The target was the loader and inhibitor of G40P protein: MDSTEIISQLIQRRKDLHPDDPAIQEIWNEMVEVLKDNEEKTISLFNSSSKEELYWLSEIFEDLSFEFQSKKLIDCLLELQEKSPDIDMEDDILYAKESMNNDQ

The starting binder was an antibody Fv: VH: QVQLVQSGAEVKKPGSSVKVSCKASGYTFIRFATSWVRQAPGQGLEYLGIILPRLGVANYNEKFKGRVTITADKSTSTAYMELSSLRSEDTAVYYCAREGGKRSKGGGHLEVWGQGTMVTVSS VL: DVVMTQSPLSLPVTLGQPASISCRSSQSLDEFPFEIDFYWFQQRPGQSPRRLIYKVSDRDSGVPDRFSGSGSGTDFTLKISRVEAEDVGVYYCMQKLQRPRTFGQGTKLEIK

Here is the predicted structure of the unmutated complex.
């Protein structure tokens, strides 16, 4: 099963949960495990994602920023915000920036 | 319901260190960033830094680089701020605050502040 | 650091009258395509600060609608349409655009 199919299934599991459900943490960890191995593949996935998919994926922007320590990822997120300003990603992008070391 | 309770007032000598605790309750601690701000007597607000407890990542105001350490203990839902090499100008009330952003969709936007901790540095 | 300059620093107001507080940043806070990361805080005597306004103009839960925020670029304003006794305190603006986050020096609102 490729990364796109796995991520789609994880989003379906996530969207059915109450915001306070402790199972959300496990879903976030699984999403990060699928994506953390390849930054270029992650950026490609984000760029091809629908607004609904981005809404849920934004919850792990900070985790991926921590994993990659990459300005390229941050630039990708800024472009996504420009294209889709109405899906509540601004704070998630703020914390993605906060997850970067100052030396970057 | 949502509450941040800080440790009690401290009197310190110059050159020593202080560690202030900030115990969170009424919310899922790792879902929110916690920031630290201080206020010298009769003065304004000054930002110290922030911690993202899920990742254990902290960032600091460069003014305090090397003297401030901000940490979190997920098991006790408690954030800590330690300031070393204390000087008389570090005399202030130190506040923790839960950031008003959200880490999961459907979460709240409210910003909540602790009651403050007076730290007095005098010889 | 981005310097936030408030005026006036002292604001005596008659009960029931409007009040206006200005905050000017040393550089533009416009952050296309984001909403401006600009905030207003209230600190009543003897209390912790409380966020009133986020993203320039959005009121936090429980903040009365007599408080309103506006502005862009370098110039921002907090208005109180009718000052009440409970509004006494010090008001601070703040930006999160650049590290470190910085506050204005404060405006002390008093009933005259």
């Amino acid at each position: 099963m490729d990364s796109t199919e796995i991520i789609s299934q994880l989003i379906q599991r996530r969207k059915d949960l109450h915001p306070d459900d402790p199972a959300i943490q496990e879903i976030w960890n699984e999403m990060v495990e699928v994506l953390k191995d390849n930054e270029e593949k992650t950026i490609s996935l984000f760029n091809s994602s629908s607004k609904e998919e981005l809404y849920w994926l934004s919850e792990i922007f900070e985790d991926l920023s921590f994993e990659f320590q990459s300005k390229k990822l941050i630039d990708c997120l800024l472009e996504l915000q420009e294209k889709s300003p109405d899906i509540d990603m601004e704070d998630d992008i703020l914390y993605a920036k906060e997850s970067m070391n100052n030396d970057q | 319901q949502v509450q941040l309770v800080q440790s009690g007032a401290e009197v310190k000598k110059p050159g020593s260190s202080v560690k202030v605790s900030c115990k969170a309750s009424g919310y899922t601690f790792i879902r929110f960033a916690t920031s630290w701000v201080r206020q010298a007597p009769g003065q304004g607000l000054e930002y110290l830094g922030i911690i993202l407890p899920r990742l254990g990542v902290a960032n600091y105001n460069e003014k305090f680089k090397g003297r401030v350490t901000i940490t979190a203990d997920k098991s006790t839902s408690t954030a800590y701020m330690e300031l070393s090499s204390l000087r008389s100008e570090d005399t202030a009330v130190y506040y923790c605050a839960r950031e008003g952003g959200k880490r999961s969709k459907g979460g709240g936007h409210l910003e909540v502040w602790g009651q403050g901790t007076m730290v007095t540095v005098s010889s | 650091d981005v310097v936030m300059t408030q005026s006036p620093l002292s604001l005596p107001v008659t009960l029931g009258q409007p009040a206006s507080i200005s905050c000017r940043s040393s550089q533009s806070l416009d952050e296309f395509p984001f909403e401006i990361d600009f905030y207003w805080f209230q600190q009543r005597p003897g209390q912790s600060p409380r966020r009133l306004i986020y993203k320039v103009s959005d009121r936090d839960s429980g903040v009365p609608d007599r408080f309103s925020g506006s502005g862009s670029g370098t110039d921002f304003t907090l208005k109180i349409s009718r000052v009440e006794a409970e509004d006494v305190g010090v008001y601070y603006c703040m930006q999160k655009l650049q590290r470190p986050r910085t506050f204005g020096q404060g405006t002390k609102l008093e009933i005259k």

The site was largely helical and acidic, with Glu59, Glu62, Asp63, Asp88, Asp92 and Glu98 set among aromatics such as Trp28, Phe66 and Tyr95. Antibody residues are labelled heavy or light and numbered sequentially along each chain; unlabelled residues are the target's. All structures and binding outcomes here were computed, and only experiments could confirm them. Each step began from the template, the best design up to that point.

The first step was heavy I30L, in CDR-H1, where the isoleucine rested against Gln25. Predicted binding was essentially unchanged, and the template stayed. Leucine only grazed Gln25, while heavy Arg54 gained a salt bridge to Glu62. The exact fit against Gln25 probably mattered little.

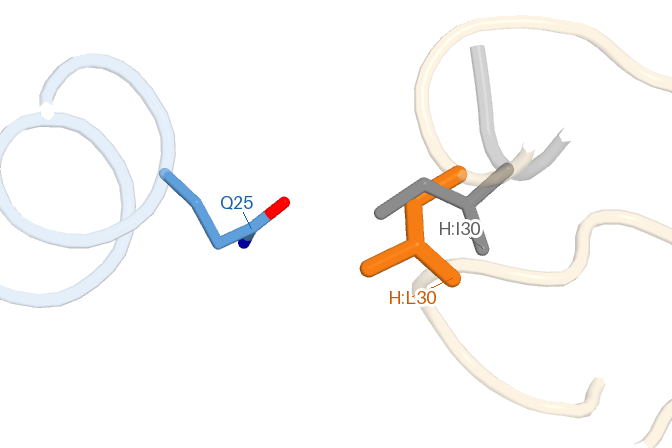
Heavy I30L beside target Gln25, with the old side chain gray, the new one orange and the target blue. Here and below, any dashes link polar atoms that lie close in one sampled model; the discussion ignores those that don't recur across predictions.

Heavy L52F replaced a CDR-H2 leucine that lay against Tyr95. It was predicted to impair binding severely and was dropped. The complex could not be modelled reliably, so it is only a guess that the rigid ring was too large for the space.

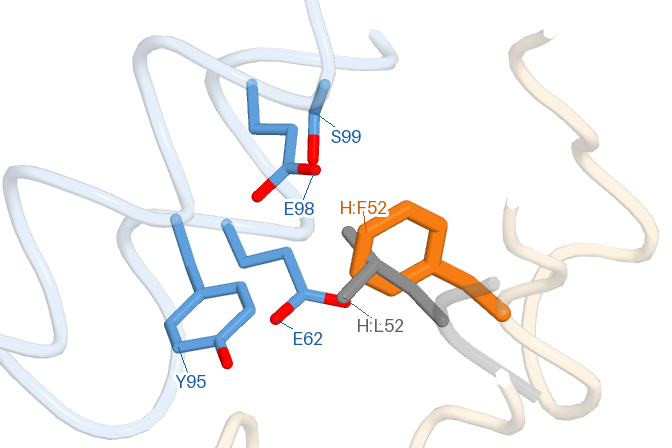
Heavy L52F with target Glu62, Tyr95, Glu98 and Ser99.

In CDR-H3, heavy G101A added a methyl group where glycine just brushed Asp91 and Tyr95. Binding was predicted to stay about level, so glycine remained. The alanine packed against both residues and heavy Arg103 also reached Tyr95, but the extra contact brought no evident benefit.

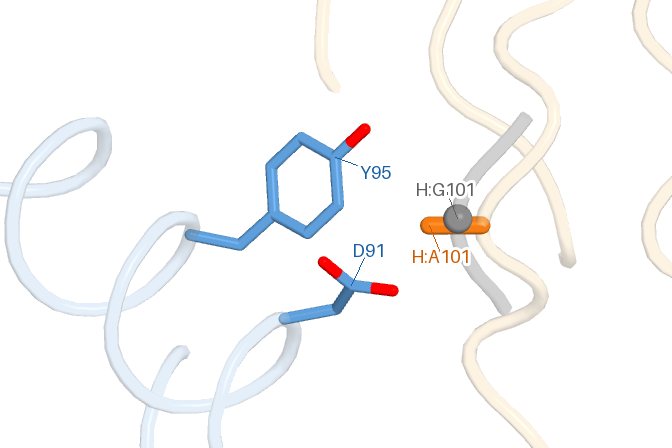
Heavy G101A with target Asp91 and Tyr95.

Next came heavy R54W, at a CDR-H2 arginine that leaned on Gln25 and Trp28 and formed a salt bridge with Asp63. The prediction was greatly impaired binding, and the mutation was discarded. No dependable structure emerged, although losing a flexible cation beside acidic residues was a plausible cause.

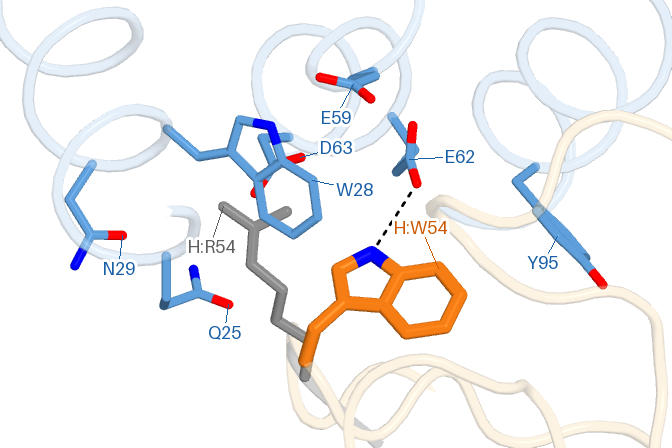
Heavy R54W among target residues including Gln25, Trp28, Glu62 and Asp63.

Heavy F32Y put a hydroxyl on a CDR-H1 ring that had no consistent contact with the target. This was predicted to improve binding, and the variant became the template. The tyrosine made no lasting contact either. Elsewhere, light Arg101 gained a salt bridge to Glu98, light Pro33 traded Gln81 for Leu78, and light Glu35 lost its backbone hydrogen bond to Glu90. The effect was presumably indirect, since no contact at the mutated position explained it.

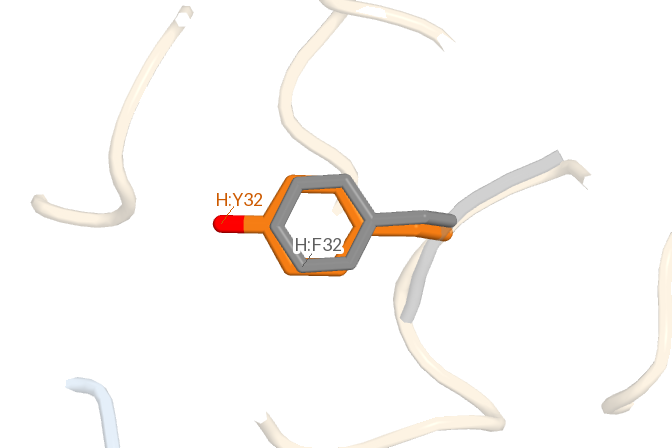
Heavy F32Y, with no target residue near enough to draw.

Heavy R54M replaced an arginine that now touched Gln25 and Trp28, hydrogen-bonded to the Glu59 backbone and paired with Glu62 and Asp63. Methionine was predicted to impair binding sharply and was not kept. It found no stable partner, the antibody shifted, and the losses included the salt bridge from heavy Lys102 to Asp88. With both an aromatic and a flexible neutral replacement faring badly, arginine's charge and hydrogen bonding looked important.

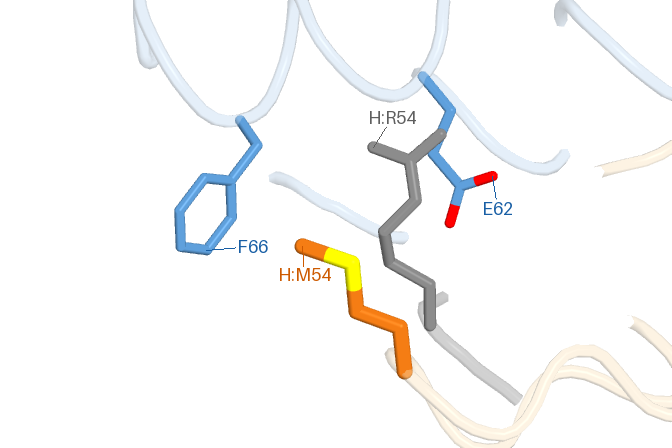
Heavy R54M near target Glu62 and Phe66, with the old binder superimposed on the new pose.

Heavy G101Y placed a ring at the glycine that skimmed Asp91 and Tyr95. Predicted binding was impaired, leaving the template as it was. Tyrosine packed against Asp91, Asp92 and Tyr95 and hydrogen-bonded to Asp92, but neighbouring heavy Lys102 switched from Asp88 to Asp20 and some light-chain contacts disappeared. Since alanine had been tolerated, the larger residue probably gained its contacts by disturbing the loop.

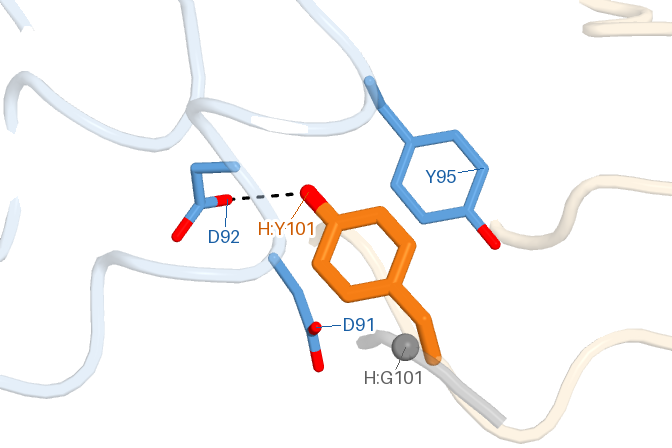
Heavy G101Y with target Asp91, Asp92 and Tyr95.

Heavy L55N/G101A combined alanine at that same glycine with a change to the CDR-H2 leucine lying against Glu62, Asp63 and Phe66. The pair was predicted to impair binding greatly and was set aside. There was no trustworthy model to inspect. The alanine alone had been neutral on the earlier template, so suspicion fell on the polar asparagine beside Phe66, though it was never tested separately.

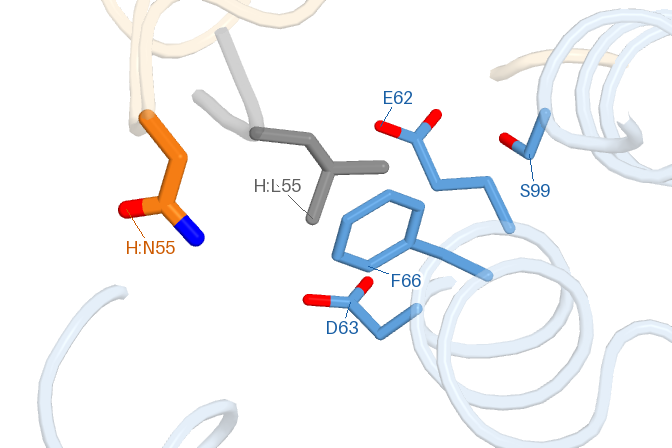
Heavy L55N laid onto the earlier design's pose, with target Glu62, Asp63, Phe66 and Ser99.

Light E31I exchanged a CDR-L1 glutamate that formed a salt bridge with Lys97. It was predicted to impair binding, so glutamate stayed. Isoleucine did not engage the target, and hydrogen bonds from heavy Glu99 to Tyr95 and from the heavy Lys105 backbone to Arg14 also went. Even on this acidic surface, a carboxylate seemed useful where it faced a lysine.

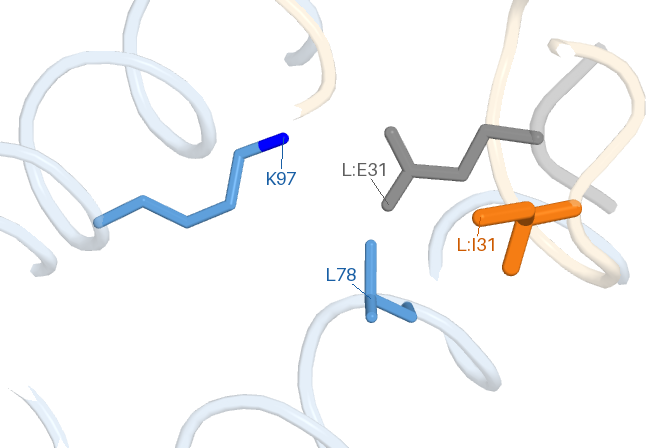
Light E31I with target Leu78 and Lys97.

Heavy L55V shortened the leucine that contacted Glu62, Asp63 and Phe66. Binding was predicted to improve, and valine entered the template. It retained Glu62 and Phe66 while CDR-H3 changed partners: heavy Lys105 took over the Asp88 salt bridge from heavy Lys102, which settled against Tyr95, and heavy Arg103 left Glu62. A compact hydrophobic residue may have eased the fit while preserving packing that asparagine would supply poorly.

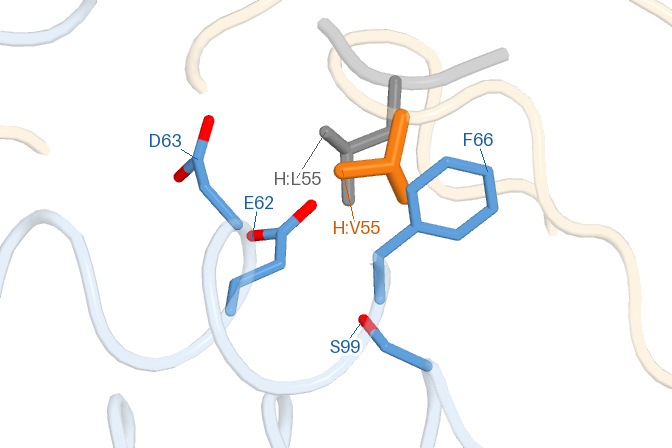
Heavy L55V with target Glu62, Asp63, Phe66 and Ser99.

The following step was heavy R31P/light D37N. The arginine touched Trp28 and hydrogen-bonded to the backbones of Pro19 and Asp21, while the CDR-L1 aspartate scarcely reached Leu94. Together the mutations were predicted to improve binding, and both were carried forward. Proline kept only the Trp28 contact, and asparagine had no regular partner. Light Arg99 gained hydrogen bonds to the Glu98 and Met100 backbones, and light Glu35 no longer crowded the like-charged Glu90. A stiffer CDR-H1 or reduced repulsion could have helped, but neither mutation could be credited alone.

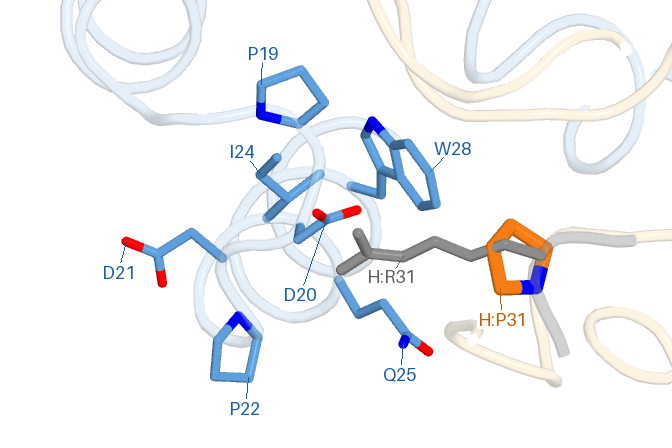
Heavy R31P with target residues including Pro19, Asp21 and Trp28.

Heavy P31R/light R99S reverted the proline on Trp28 and replaced the CDR-L3 arginine that bonded to the backbones of Lys97, Glu98 and Met100. This combination was predicted to impair binding and was not adopted. Heavy Arg31 recovered its hydrogen bonds, but serine made no persistent contact, light Glu31 lost Lys97, and light Glu35 again approached Glu90. Losing the hold around Lys97 was a likely cost, though the reversion may have contributed.

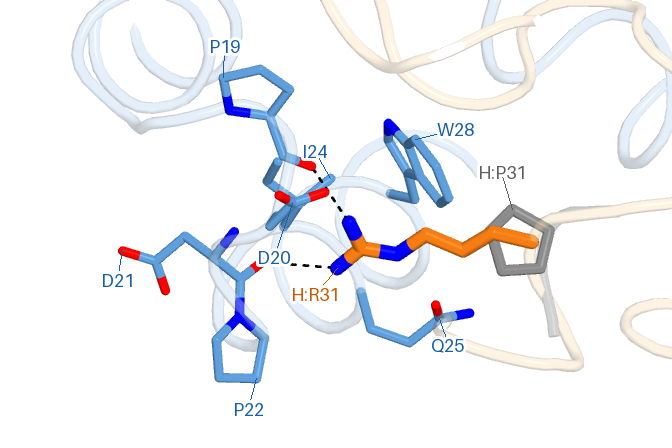
Heavy P31R with target residues including Pro19, Asp21 and Trp28.

Heavy E99W/light R101Y altered both CDR3 loops. The glutamate packed against and hydrogen-bonded to Tyr95, and the arginine paired with Glu98. Predicted binding was badly impaired, and the template stood. Tryptophan hardly met Tyr95, tyrosine offered Glu98 a hydrogen bond in place of the salt bridge, and CDR-H1 lost packing against Gln25 and Trp28. Added bulk or lost charge at either position might have unseated the antibody.

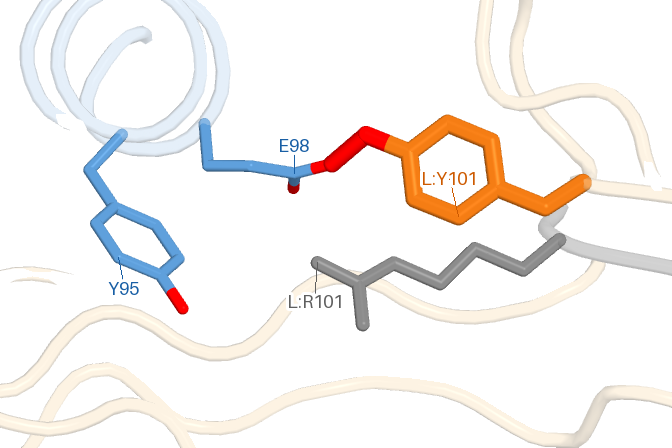
Light R101Y with target Tyr95 and Glu98.

Light P33Y changed a CDR-L1 proline that sat against Gln81 and Glu82. It made little difference to predicted binding, and proline was retained. Tyrosine touched both only lightly, light Glu31 lost its salt bridge to Lys97, and heavy Lys102 lost a hydrogen bond to the Glu59 backbone. The contacts did not explain this tolerance, which suggested that the cost of light E31I involved more than its salt bridge.

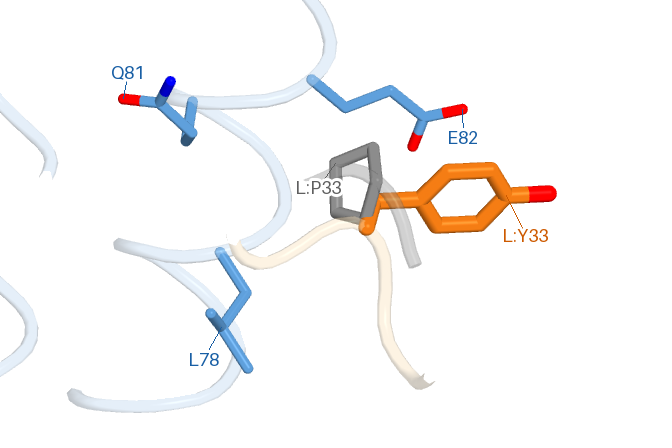
Light P33Y with target Leu78, Gln81 and Glu82.

Heavy K105R/light R99G changed two basic residues. The CDR-H3 lysine lay against Tyr55, Trp56 and Glu59, paired with Asp92, and hydrogen-bonded to Ser58 and the Asp88 backbone, while its own backbone bonded to Arg14 and Glu59. The arginine held the backbones of Lys97, Glu98 and Met100. The step was predicted to impair binding severely and was rejected. Heavy Arg105 merely grazed Glu59, and light Gly99 had no sustained contact. The broader guanidinium probably could not fit where lysine had, but its effect could not be separated from the light-chain loss.

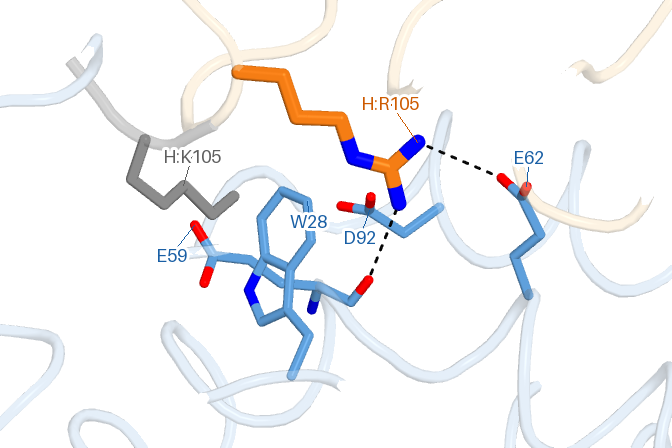
Heavy K105R with target Trp28, Glu59, Glu62 and Asp92, the old binder superimposed on the new pose.

The best design carried heavy R31P/F32Y/L55V and light D37N. It was predicted to bind far better than the starting antibody, and its interface was modelled with confidence.

Its sequence was: VH: QVQLVQSGAEVKKPGSSVKVSCKASGYTFIPYATSWVRQAPGQGLEYLGIILPRVGVANYNEKFKGRVTITADKSTSTAYMELSSLRSEDTAVYYCAREGGKRSKGGGHLEVWGQGTMVTVSS VL: DVVMTQSPLSLPVTLGQPASISCRSSQSLDEFPFEINFYWFQQRPGQSPRRLIYKVSDRDSGVPDRFSGSGSGTDFTLKISRVEAEDVGVYYCMQKLQRPRTFGQGTKLEIK

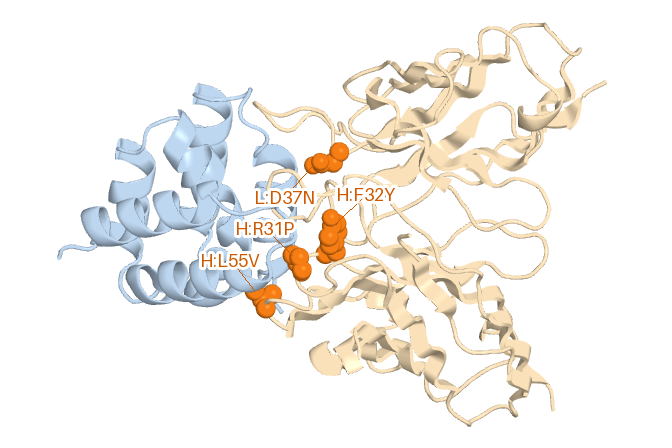
The final complex, with the target pale blue, the binder pale orange and side chains that differ from the start as orange spheres.

Against this target, the predictions favored well-placed basic side chains: heavy Arg54 at Asp63, heavy Lys105 among Tyr55, Trp56 and Asp92, and light Arg99 and light Arg101 around Glu98. Of these, only heavy Arg54 was tested alone. They also favored modest hydrophobic residues, with heavy Leu52 on Tyr95 and heavy Val55 on Phe66, and an acidic light Glu31 facing Lys97. Heavy Tyr32 and the pairing of heavy Pro31 with light Asn37 appeared to help largely indirectly.

The changes they disfavored were large aromatics at heavy positions 52, 54 and 101, loss of charge at heavy 54 or light 31, and probably a polar residue at heavy 55. The combined mutations also cautioned against disturbing heavy Glu99, the CDR-L3 arginines or heavy Lys105, even when that lysine's charge was conserved.